# Substitutions in a minibinder against FliW

The target is the flagellar assembly factor FliW from an Acidobacteriota bacterium.

Target sequence: MTSHYTAPGEPGATNHLRVSTSFGTFDVDEAHVLTFPLGVPGFEDCRRFVLIASSAIAPLQCLQAVGDSRPSFVAIDPRRVLADYSCPLGEADDELLGRPDGVPLVWLALVSLDTAGAATVNLRAPVVINPRTMLGCQVVAAENPYPLRHALARPAVS

Starting binder sequence: MERTNEEIIFQGGLGGEFTKKHQKELIKNGRKMLKKLQKMLKKARKEGDPKAKTIETQVNLAIDALKNEDLIMLLLVHQFYRNHLQ

The predicted pose of the binder on its target:
């Protein structure tokens, strides 16, 4: 199969991009690529992402960094975990997001396994995406009261 | 009523969906990952590496996820493997 690609010398604005993941390859419209100007803490070199969603993994989603051998971040809307979840944006966050100005934002809380194999969600530092600008960042608010490792209700394996 | 993340980003469409082919690929790659984890566990036990218990936990999660075709757990184990064991 000939891959669809963004080759050197081709304009990227109208091309599709092949995104490799642990579960196969997706052909993604470049207009759906998210830009994280500062990356994500610990992964500052990962600045381009796509959001992968499916009924097969709902309510979880994957935030997949673009590139070969790049990390995936499993995520959930924090409002599905806590219905009244709220995280204020600071001035730096507004600037990174391109001044959302009332645009409905996408919120993602990162999900991970701890060393004991329990699924937890980071409610203290959510990822926020402005869909008007396709810009995103991880928000670290000084007064966010939520835990870094909130237990997700999943059956234990052991 | 608030719009879902998918509705907001994709204006009512899906950015990507697991097809049957994607599910098969995740399971196939999960089996490869399990073999690597089992080799890591054997080495960690032989050398007295304190990470042996953590690796064993991931092995057991992967075995159960593959047995039950638990796609979510396979994704989470893949994430742990890549971020903490590579």
């Amino acid at each position: 199969m000939t891959s669809h690609y963004t080759a050197p010398g081709e304009p990227g604005a109208t091309n599709h991009l092949r995104v490799s993941t642990s579960f196969g390859t997706f052909d993604v419209d470049e207009a759906h690529v998210l830009t994280f100007p500062l990356g994500v803490p610990g992964f500052e070199d990962c600045r381009r992402f796509v959001l992968i969603a499916s009924s097969a993994i709902a309510p979880l989603q994957c935030l997949q960094a673009v590139g070969d051998s790049r990390p995936s971040f499993v995520a959930i809307d924090p409002r599905r975990v806590l219905a009244d979840y709220s995280c204020p944006l600071g001035e730096a966050d507004d600037e990174l997001l391109g001044r959302p100005d009332g645009v409905p934002l996408v919120w993602l809380a990162l999900v991970s396994l701890d060393t004991a194999g329990a699924a937890t969600v980071n409610l203290r530092a959510p990822v926020v995406i402005n869909p008007r600008t396709m810009l995103g960042c991880q928000v670290v608010a000084a007064e966010n009261p939520y835990p870094l490792r909130h237990a997700l209700a999943r059956p234990a394996v052991s | 009523m608030e719009r879902t993340n998918e509705e907001i980003i994709f204006q009512g469409g899906l950015g990507g969906e697991f097809t049957k082919k994607h599910q098969k690929e995740l399971i196939k790659n999960g089996r490869k990952m399990l073999k690597k984890l089992q080799k890591m566990l054997k080495k960690a036990r032989k050398e007295g590496d304190p990470k042996a218990k953590t690796i064993e936990t991931q092995v057991n999660l992967a075995i159960d996820a593959l047995k039950n075709e638990d796609l979510i757990m396979l994704l989470l184990v893949h994430q742990f493997y890549r971020n903490h064991l590579q």

All structures and effects on binding described here come from computation, not from experiment.

(1) Predicted binding after F10->L + V77->G + Q79->M is about the same, so the starting design remains the incumbent, the best so far. In the binder's helix 1, L10 gives up phenylalanine's contacts with target H32 and L51. In helix 4, M79 trades hydrogen bonds to the backbone of target V74 and V111 for added packing against F73, which may offset the loss. Position 77 only grazes the target either way.

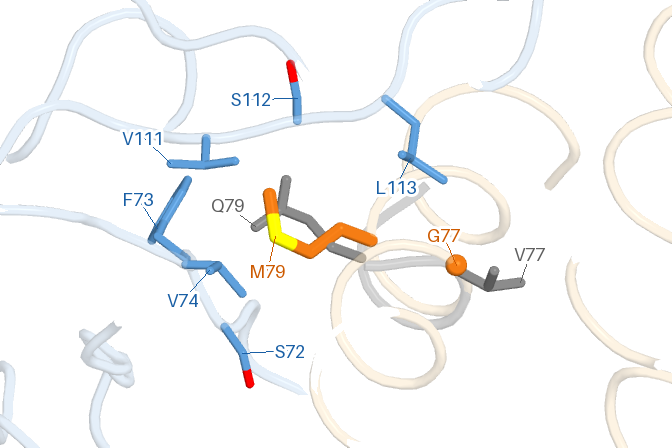
Q79->M and V77->G near target F73, V74, V111 and L113, with old side chains gray, new ones orange and target residues blue. In every panel, a dashed line is a polar contact in that particular model; the discussion ignores those that don't recur across predictions.

(2) The N29->L + H78->N + R82->Y candidate's predicted affinity is roughly maintained, and the incumbent stays. Target S22 loses a hydrogen bond from binder position 29 in helix 2 but gains one from N78 in helix 4, possibly an even exchange. Y82 drops arginine's contacts with the target's S69 to P71 loop.

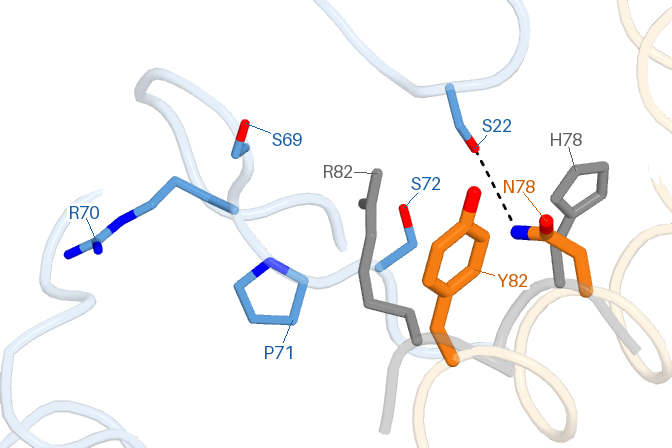
R82->Y and H78->N beside target S22, S69, R70 and P71.

(3) If N5->Q + G16->E is applied, binding is expected to go up, and this candidate becomes the incumbent. In the loop after helix 1, G16 offered only a backbone hydrogen bond to target A53. E16 keeps it, pairs with the backbone of target L51, lies against F26, V28 and I52, and hydrogen-bonds to H32. In helix 1, the longer Q5 still holds target V106 and W107, reaches D77, and switches a hydrogen bond from Q61 to R79. The loop's fuller engagement is a plausible cause, but neither substitution is tested alone.

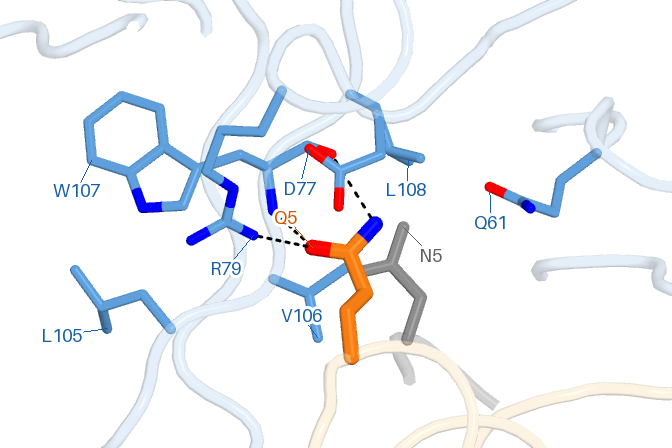
N5->Q among target Q61, D77, R79, V106 and W107.

(4) Modelled binding after Q5->E + L75->F + F80->L is far weaker, and the candidate is discarded. E5 loses all of glutamine's steady contacts, perhaps because a carboxylate cannot donate a hydrogen bond and is repelled by target D77. In helix 4, F75 exchanges target I57 for V74, and L80 loses target T115, so these substitutions may share the blame.

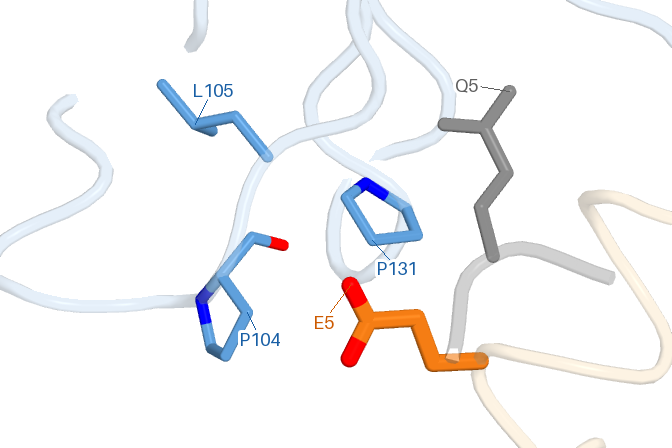
Q5->E near target P104, L105 and P131, with the old binder laid onto the new pose.

(5) The G15->A candidate's computed affinity increases, making it the incumbent. Glycine in this binder loop only brushed target L51, whereas alanine rests against L51 and I52. As the sole substitution, it earns the credit. Its methyl group probably covers hydrophobic surface on the target strand, and may also make the loop less flexible.

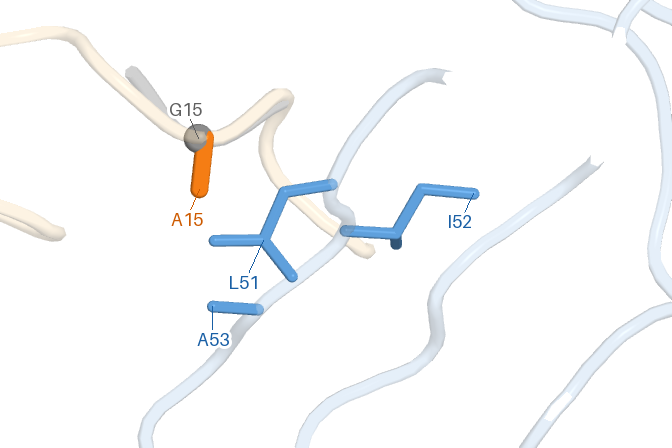
G15->A beside target L51, I52 and A53.

(6) With F80->Y applied, binding is predicted to stay about flat, so F80 is retained. The tyrosine in helix 4 still meets target L113 but no longer T115, and its hydroxyl finds no steady partner on the target.

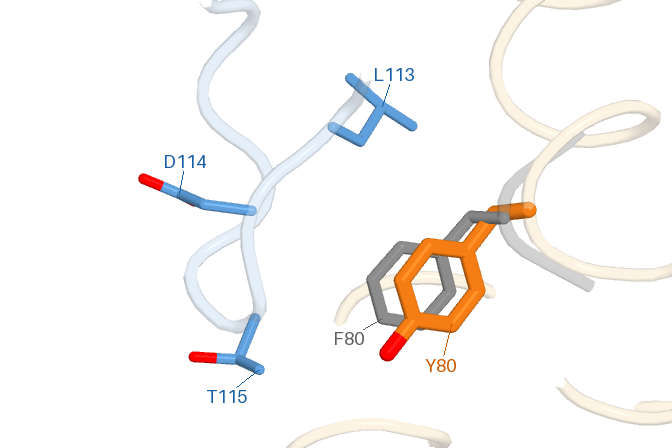
F80->Y beside target L113, D114 and T115.

(7) Computed binding after E2->Y + E25->Q + R82->Y is essentially the same, and none is kept. Near the binder's N-terminus, Y2 touches target P104 just as glutamate did. Q25 in helix 2 holds target F23 but loses G24. Y82 replaces a hydrogen bond to the backbone of target S69 with contacts to R70, apparently a trade of similar worth.

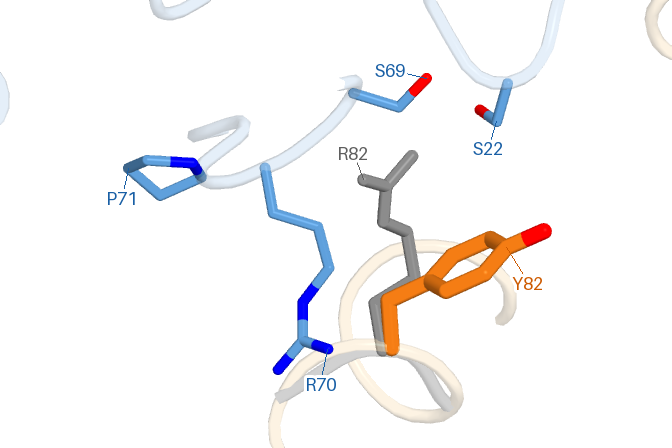
R82->Y near target S22, S69, R70 and P71.

(8) The E16->Q + I72->N candidate roughly maintains predicted affinity, leaving the incumbent in place. Q16 loses the hydrogen bond to target H32 but preserves the packing against F26 and V28 and the backbone pairing with L51 and A53. This suggests that shape matters more here than charge. In helix 4, N72 touches target I57 and L60, as isoleucine did.

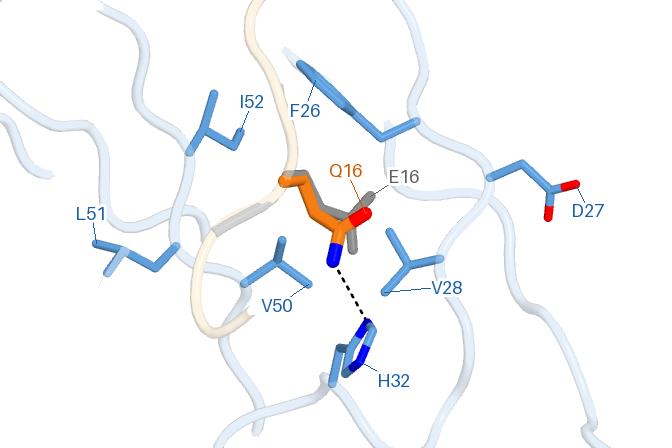
E16->Q among target F26, V28, H32, V50 and L51.

(9) If T57->L + F80->Y is applied, modelled binding stays about level, and the incumbent holds. In helix 3, the larger L57 settles against the target's T115 to G117 loop, which threonine only skimmed. However, binder T54 and L61 lose their hold on that loop and Y80 has no lasting contact, so gains and losses may cancel.

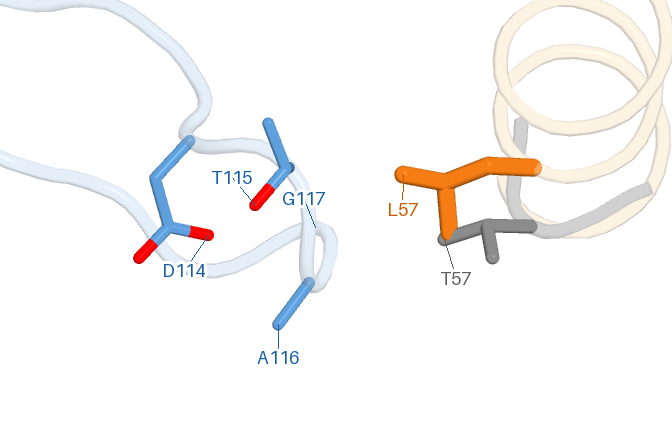
T57->L beside target T115, A116 and G117.

(10) Predicted binding after E17->D + Q79->M + F80->L is little changed, so the candidate is set aside. Binder loop position 17 stays at the fringe of the interface. M79 again swaps hydrogen bonds to the target backbone for contact with F73, while L80 keeps target L113 and loses T115. Tolerance of L80 here hints that it was not the main problem in candidate 4.

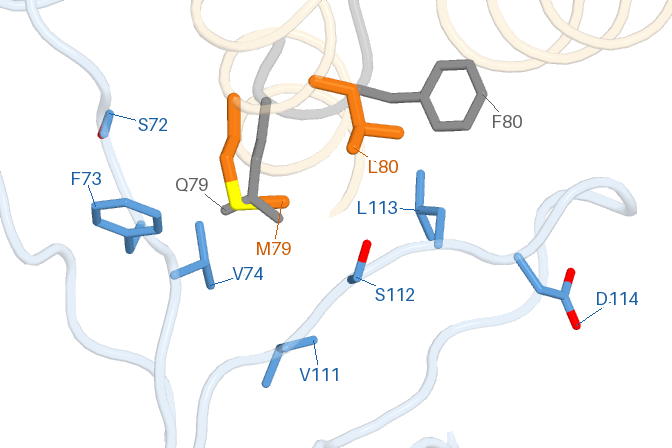
Q79->M and F80->L near target F73, V74, V111 and L113.

(11) The E16->D + D70->I candidate's computed affinity decreases sharply, and it is rejected. D16 retains none of glutamate's steady contacts, possibly because it is too short to lie across target F26 and V28. In the loop before helix 4, the uncharged I70 forfeits a salt bridge with target R154. The binder also shifts on the target, loosening its Q5 contacts. Either substitution, or both, could be responsible.

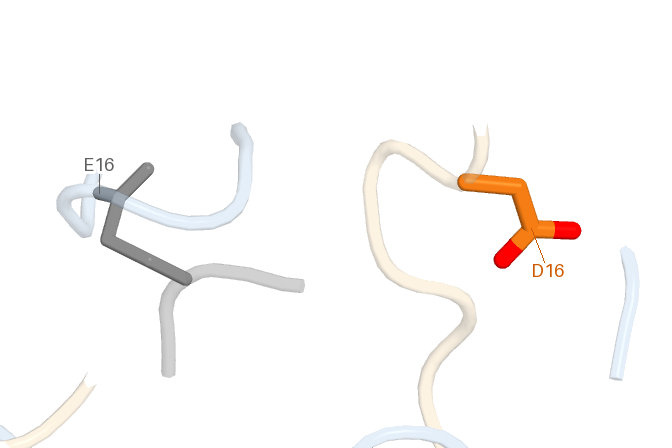
E16->D, with the old binder laid onto the new pose and no target residue drawn.

(12) With L61->F + V77->L applied, binding is expected to remain about flat, and neither is adopted. F61 in helix 3 meets only target G117, as leucine did, while L77 in helix 4 closes the gap to target L113. The contacts do not explain why the added packing brings no clear benefit.

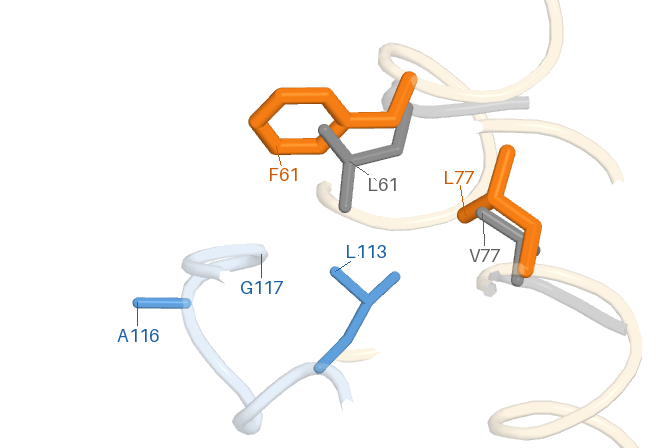
L61->F and V77->L near target L113, A116 and G117.

(13) Modelled binding after N29->T is about the same, so N29 stays. Threonine preserves the hydrogen bond from helix 2 to the backbone of target S22 and adds some packing there. Either small polar side chain seems to serve.

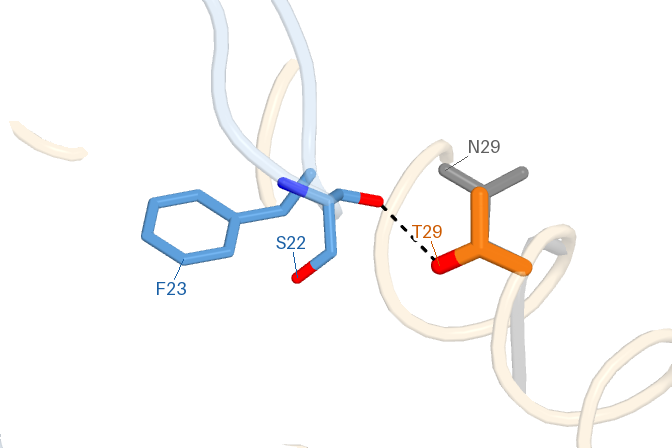
N29->T beside target S22 and F23.

(14) The L14->N + E16->K + L76->I candidate's predicted affinity decreases, and the incumbent stands. In the binder loop, polar N14 abandons leucine's hydrophobic patch of target L51, V106, P131 and M134. K16, longer than glutamate and opposite in charge, loses both packing and hydrogen bonds. In helix 4, I76 keeps target V111 and L113 but loses V74. The binder shifts position, plausibly because its loop has come loose, though the individual effects cannot be separated.

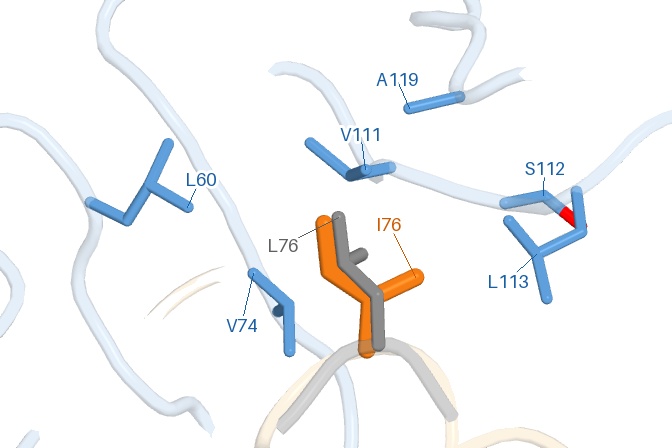
L76->I among target L60, V74, V111 and L113.

(15) If F18->M + I72->Y + N83->F is applied, binding is predicted to go up, and all three are carried forward. In helix 4, N83 scarcely reached the target, but F83 nestles against its F43, P71 and F73. Y72 keeps target L60 and exchanges I57 for A58, P59 and R154. In the binder loop, M18 preserves phenylalanine's packing partners but loses a backbone hydrogen bond to target S54. The new aromatic rings probably help by burying more surface, although no substitution is isolated.

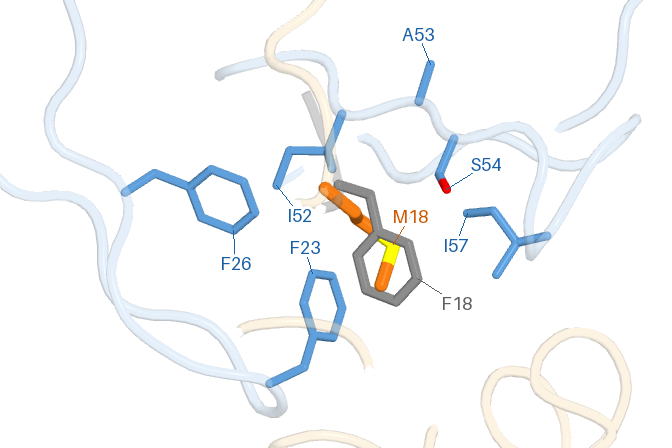
F18->M among target F23, I52, A53, S54 and I57.

The best design overall carries N5->Q + G15->A + G16->E + F18->M + I72->Y + N83->F. It is predicted to bind far more strongly than the start, through a confidently modelled interface.

Final binder sequence: MERTQEEIIFQGGLAEEMTKKHQKELIKNGRKMLKKLQKMLKKARKEGDPKAKTIETQVNLAIDALKNEDLYMLLLVHQFYRFHLQ

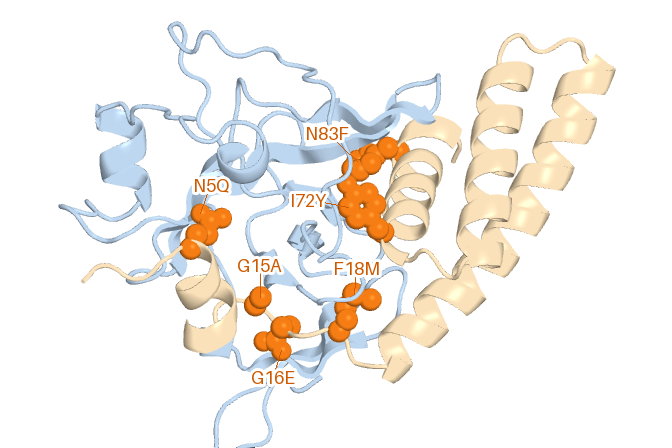
The final complex, with the target pale blue, the binder pale orange and side chains that differ from the start as orange spheres.

The predictions favor a binder whose loop pairs with the target backbone at L51 and A53 and covers the hydrophobic surface nearby. That means leucine at binder position 14, alanine over glycine at 15, glutamate or glutamine at 16, and a large hydrophobic residue at 18. In helix 1, they favor a neutral amide at 5, bonded to the backbone of target W107, with I8 and I9 against target V106. Helix 4 supplies the other main surface, with leucines at 75 and 76 flanked by aromatics at 72 and 83, and the preceding D70 paired with target R154.

Binder positions 29, 57, 61, 77, 79 and 82 tolerate the substitutions tried without clear predicted gain. The changes to avoid, each seen only in combination, are chiefly those that strip a residue of its contacts in the less favorable models: an acid at 5, a polar residue at 14, aspartate or lysine at 16, and loss of the charge at 70.